# Side-chain changes in a minibinder against a HicA family toxin

The target was a type II toxin-antitoxin system HicA family toxin from the Terrabacteria group.

Target sequence: MVKKQKRYQRMINDQKNISFNDFVFIILAFGFKQNRVTGSHHIYDHPDVPQSVSVQPDGNQAKPYQIRQFLRLIKKYNLTMTDKTDTDETDQDTEGEATDD

Starting binder sequence: GPSPEEEREIRRRMDRVISVAIRVGRREGASESDIRLAAENVRKLYRRSGLRVDKESIEDALGDFLDDKTVAKIMRALQ

All structures and outcomes described here were computed by structure prediction, and binding was never measured.

## Helix 3 and the adjoining end of helix 4

The first candidate carried E59→T in binder helix 3, where the glutamate had no consistent contact with the target. Predicted binding was essentially unchanged, and the starting design remained the parent sequence. The threonine also found no steady partner, although binder D60 gained a backbone hydrogen bond to target Q69. Position 59 appeared to contribute little in this setting.

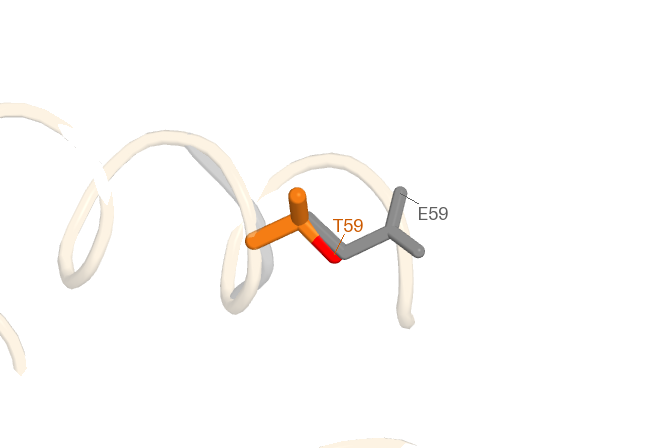
The E59→T change, with the old side chain in gray and the new one in orange; target residues, blue in the close-ups, are here too distant to be drawn. Only one of the repeated predictions is pictured each time, with dashes for its possible hydrogen bonds; a bond that most other predictions lack is treated as absent in the text.

The change F65→I replaced a helix 3 phenylalanine that rested against target H41 and S54. The result was a large predicted loss, and the change was discarded. The binder could no longer be placed reliably on the target. Isoleucine is shorter than phenylalanine and branches at its β-carbon, so it may have fitted this surface poorly.

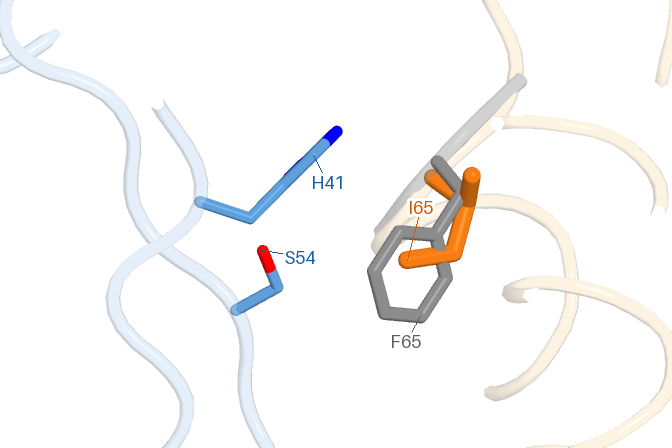
The F65→I candidate laid onto the pose of the parent sequence, with target H41 and S54.

The same phenylalanine, with its contacts to target H41 and S54, was next exchanged in F65→M. This candidate was expected to bind about as well as the parent sequence, which was retained. Methionine kept only the contact with target S54, while binder N41 and A61 gained contacts with target Q51. Binder L37 lost its packing against target T38, binder D64 its packing against target S54, and binder D54 its salt bridge to target K76. A flexible nonpolar chain could apparently stand in for the ring, with these shifts roughly cancelling.

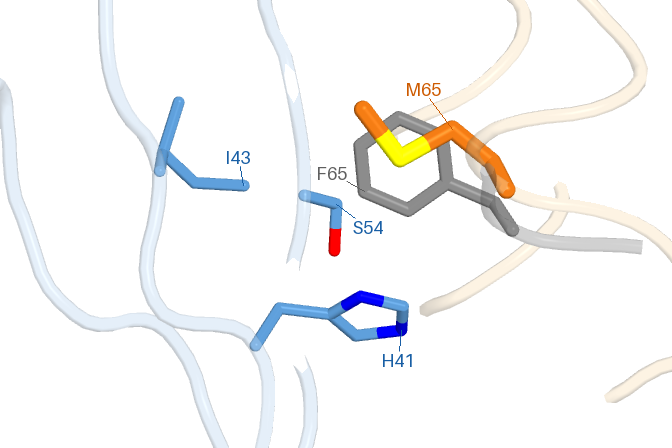
The F65→M change beside target H41, I43 and S54.

In binder helix 4, D68→E lengthened an aspartate that only grazed target Y65. Predicted binding was stronger, and this candidate became the parent sequence. The glutamate itself made no persistent contact, but binder D64 acquired a hydrogen bond to target Q69. The benefit may have been indirect, and the contacts did not clearly explain it.

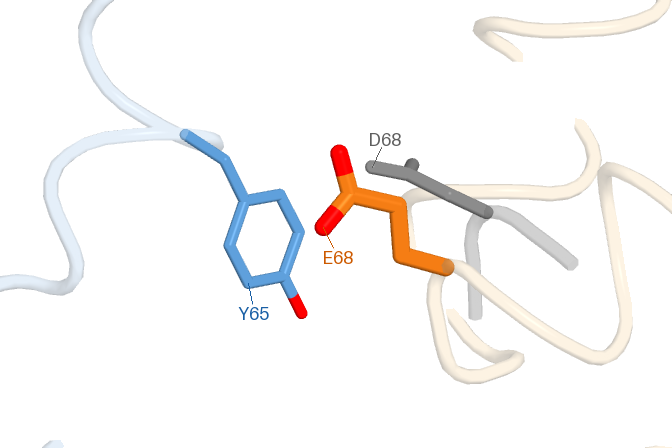
The D68→E change beside target Y65.

The change E59→T was then repeated on the new parent sequence, in which binder E59 still lacked a steady partner. There was no appreciable predicted gain or loss, and the glutamate stayed. Threonine brushed target Q69, probably too lightly to matter.

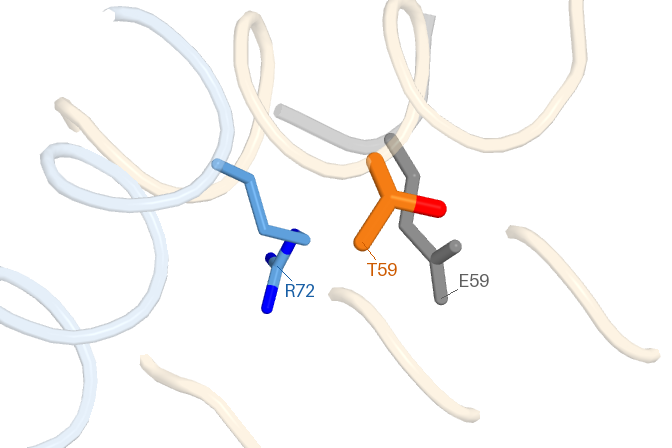
The E59→T change with target R72.

With F65→Y, a hydroxyl was added to the binder ring that lay against target H41, I43 and S54. The candidate was expected to be a much weaker binder and was set aside. No dependable model of the complex emerged. Since methionine had been tolerated, aromaticity seemed neither necessary nor sufficient here. The hydroxyl may have lacked room, or been buried without a hydrogen-bonding partner.

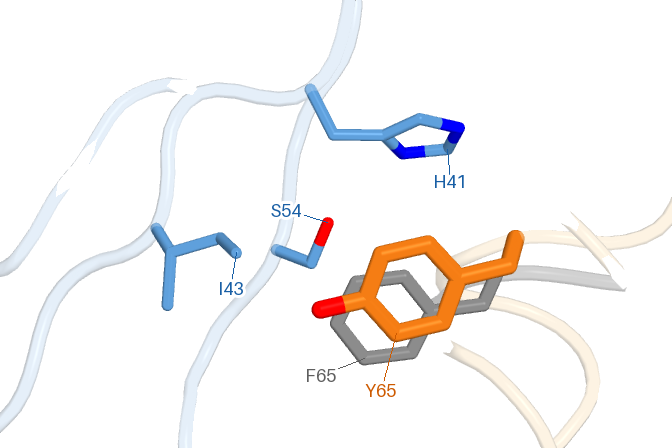
The F65→Y change among target H41, I43 and S54.

## Helices 2 and 3 along the target's strands and loop

The change R48→W removed a helix 2 arginine that hydrogen-bonded to the backbone of target P47 and V49 and leaned on target P50. Predicted binding was far weaker, so the arginine was kept. Tryptophan lay along target P47, D48, V49 and P50 but reproduced none of the hydrogen bonds. Broader packing apparently could not replace a guanidinium group, which is well suited to donating hydrogen bonds to the exposed carbonyls of a loop.

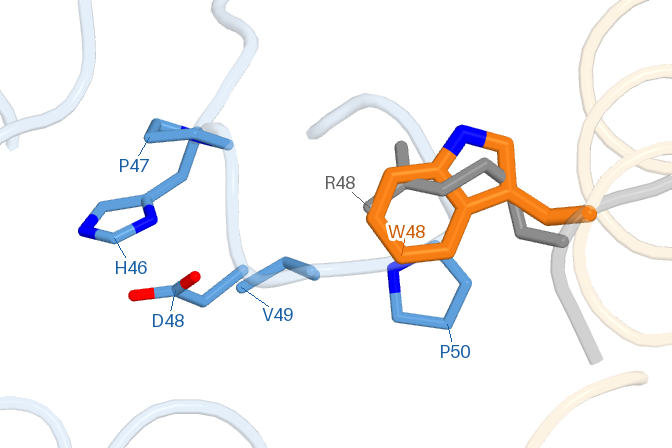
The R48→W change alongside target H46, P47, D48, V49 and P50.

The next candidate revisited F65→I, now in the binder containing E68, where the phenylalanine touched target H41, I43 and S54. It gave a predicted loss and was not carried forward. This time a pose was obtained, in which isoleucine reached target H41 and S54 but not I43. Binder D54 also lost its salt bridge to target K76, and binder D64 its packing against target V53. The contrast with methionine again suggested that the short, β-branched shape was the difficulty.

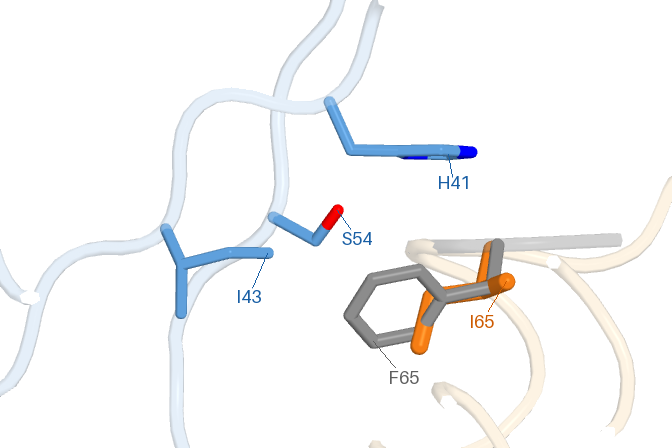
The F65→I change with target H41, I43 and S54.

In helix 2, L37→V shortened a leucine that sat against target T38 and H41. A large predicted loss followed, and the parent sequence stood. Valine still met target T38 but no longer reached H41. That lost packing, perhaps together with the lower helix propensity of valine, offered a likely explanation.

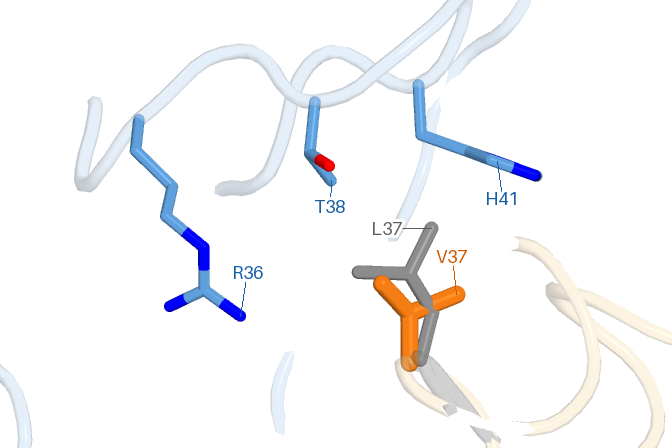
The L37→V change, with the earlier binder laid onto the new pose, beside target R36, T38 and H41.

Further along helix 2, L45→F enlarged a leucine that packed against target P50 and shared a main-chain hydrogen bond with it. The candidate was expected to be a far weaker binder and was dropped. Its position on the target was too uncertain for contacts to be assigned. A rigid ring was plausibly too bulky for a place where the backbones approached so closely.

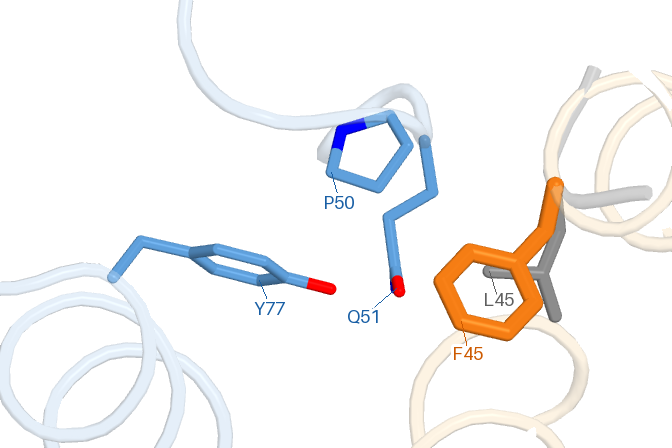
The L45→F change near target P50, Q51 and Y77.

The change D64→N neutralized a helix 3 aspartate. That residue had packed against target V53 and S54, hydrogen-bonded to S54 through both its backbone and its side chain, and hydrogen-bonded to target Q69. The outcome was a predicted gain, and N64 joined E68 in the parent sequence. Asparagine kept the V53 packing and the S54 hydrogen bonds, and added a bond to the backbone of target S52. It gave up the S54 packing and the Q69 bond, while binder S57 lost its hydrogen bond to target K76. Unlike a carboxylate, an amide can both donate and accept hydrogen bonds, which probably suited this exposed stretch of target backbone.

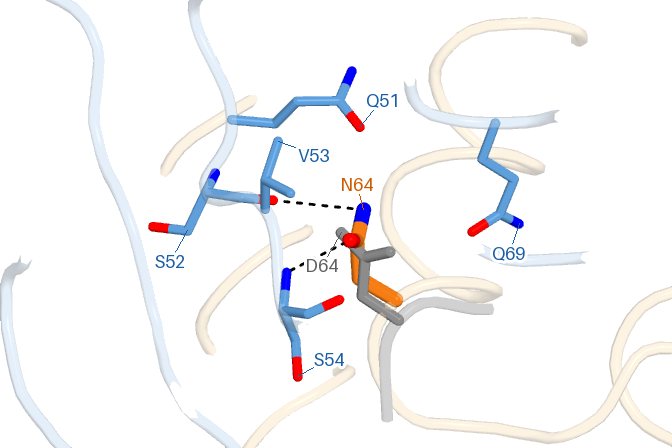
The D64→N change with target Q51, S52, V53, S54 and Q69.

## The binder loop and its flanking helices

In the loop between binder helices 2 and 3, D54→Q replaced an aspartate that formed a salt bridge with target K76. Predicted binding was weaker, and the aspartate was retained. Glutamine made only glancing contact with the lysine. Binder S57 regained its hydrogen bond to target K76, but a salt bridge that binder E68 had by then formed with target R68 disappeared. A neutral side chain seemed a poor substitute for a negative charge opposite this basic patch.

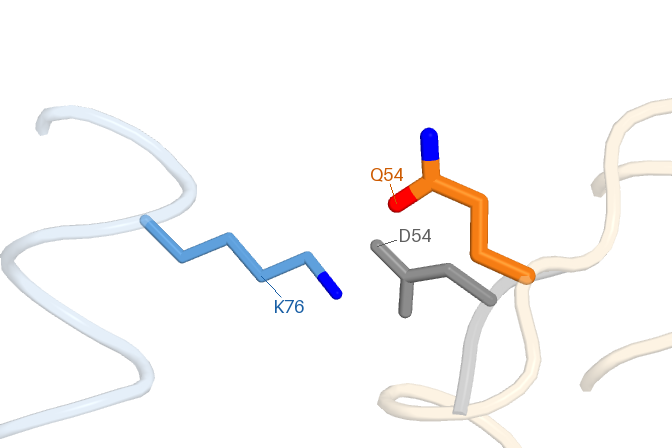
The D54→Q change beside target K76.

The change L37→R put a long, charged side chain in place of the helix 2 leucine that contacted target T38 and H41. The predicted loss was large, and the candidate was rejected. It yielded no trustworthy bound arrangement. Burial of the charge, or repulsion from nearby target R36, may have been responsible. Taken with the valine result, this suggested that the site needed both the reach and the nonpolar character of leucine.

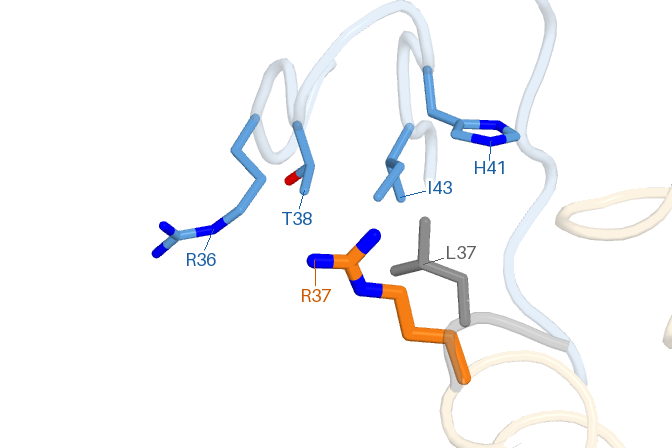
The L37→R change among target R36, T38, H41 and I43.

In helix 3, G63→N added a side chain where glycine had only skimmed target Y65 and Q69. Predicted binding stayed about level, leaving the parent sequence as it was. Asparagine settled against target Q69, binder D60 gained a backbone hydrogen bond to the same residue, and binder N64 packed against target S54. The cost of removing water from these polar groups may have offset the added contacts.

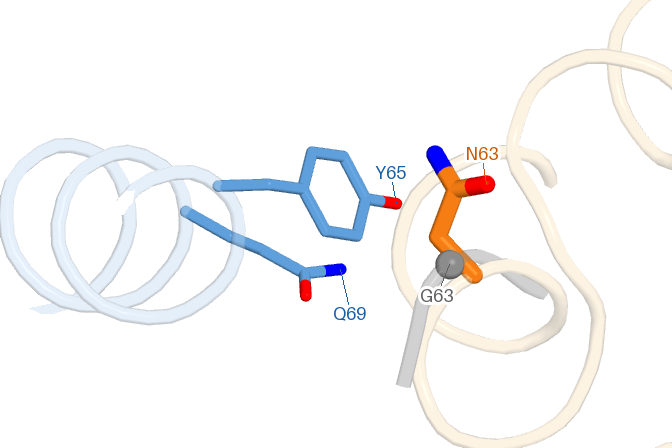
The G63→N change with target Y65 and Q69.

With L45→I, the helix 2 leucine that packed against target P50 and hydrogen-bonded to its backbone was exchanged for an isomer. This candidate was expected to be a much weaker binder, and leucine remained. Isoleucine touched target P50 and Q51, but the main-chain hydrogen bond was gone. Also lost were the packing of binder K44 against target P50, that of binder A61 against target Q51, and the salt bridge from binder E56 to target K76. As with phenylalanine, an altered shape probably disturbed the close approach of the chains, here through branching next to the backbone.

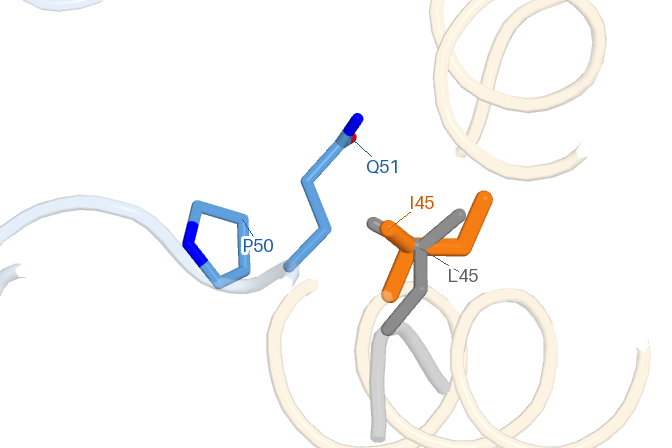
The L45→I change beside target P50 and Q51.

## Helix 3 opposite the target's helix

The change D60→I placed a hydrophobic residue in helix 3 where an aspartate had formed a salt bridge with target R72. The candidate was expected to be a stronger binder and became the parent sequence. Isoleucine nestled against target Q51, R72 and L73. Neighbouring binder E59 took over the salt bridge to target R72 and gained a backbone hydrogen bond to target Q69. The gain probably arose because nonpolar surface was covered while the arginine still had an acidic partner.

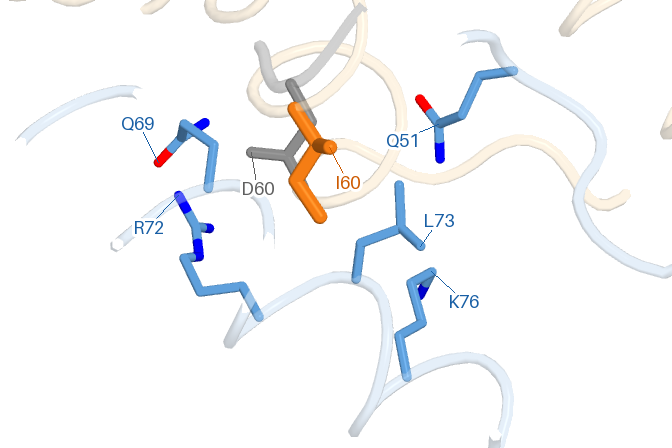
The D60→I change among target Q51, Q69, R72, L73 and K76.

One helical turn away, E56→D shortened a binder glutamate that formed salt bridges with target R72 and K76 and also packed against K76. Predicted binding was much the same, and the change was not adopted. Aspartate preserved the salt bridges, while the packing against target K76 passed to binder S57. Charge appeared to matter more than length at this position.

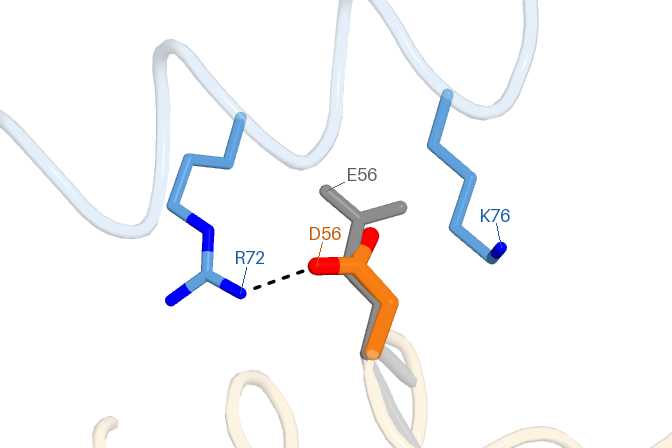
The E56→D change with target R72 and K76.

The change E59→S removed the binder glutamate that now paired with target R72 and hydrogen-bonded through its backbone to target Q69. Neither a predicted gain nor a loss was evident, and the parent sequence was kept. In place of those contacts, serine hydrogen-bonded to target R72. The salt bridge from position 59 thus seemed dispensable, perhaps because binder E56 also engaged that arginine.

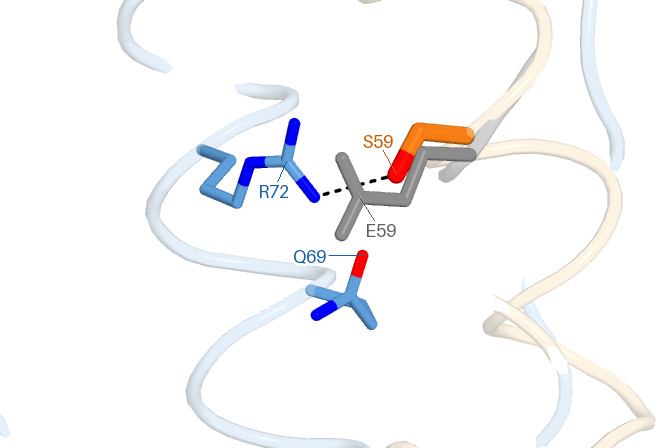
The E59→S change beside target Q69 and R72.

## The interface as a whole

The best design combined D68→E, D64→N and D60→I. Its predicted binding was far stronger than that of the starting design, and its interface was modelled with confidence.

Final binder sequence: GPSPEEEREIRRRMDRVISVAIRVGRREGASESDIRLAAENVRKLYRRSGLRVDKESIEIALGNFLDEKTVAKIMRALQ

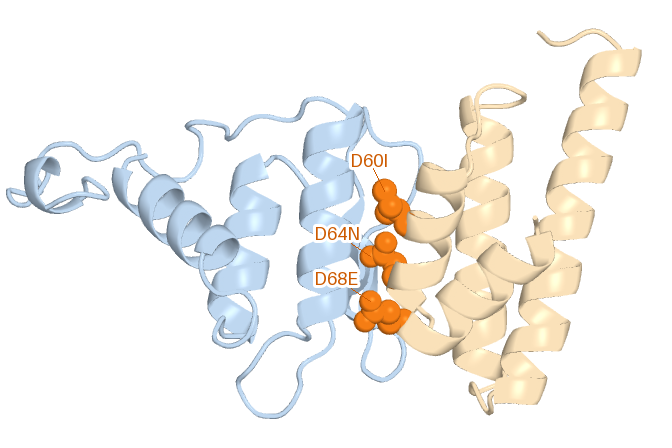
The whole final complex, with the target in pale blue, the binder in pale orange and the side chains that differ from the start as orange spheres.

Along the target's strands and loop, the predictions favored an interface carried by binder positions 37, 45, 48, 64 and 65. Leucine was preferred at 37, against target H41, and at 45, where the main chain bonded to target P50. Position 48 was best served by an arginine donating hydrogen bonds to the loop backbone, and position 64 by a neutral amide facing the backbone of target S52 and S54. Position 65 suited a nonpolar side chain without β-branching, either phenylalanine or methionine.

Opposite the target's helix, the predictions favored hydrophobic isoleucine at binder position 60, with acidic residues at 54 and 56 facing the basic patch of target R72 and K76. Glutamate was preferred to aspartate at binder position 68, whereas 59 and 63 tolerated the polar replacements tried. The predictions weighed against β-branched residues at binder positions 37, 45 and 65, a positive charge at 37, bulky rings at 45 and 48, tyrosine at 65, and loss of the negative charge at 54.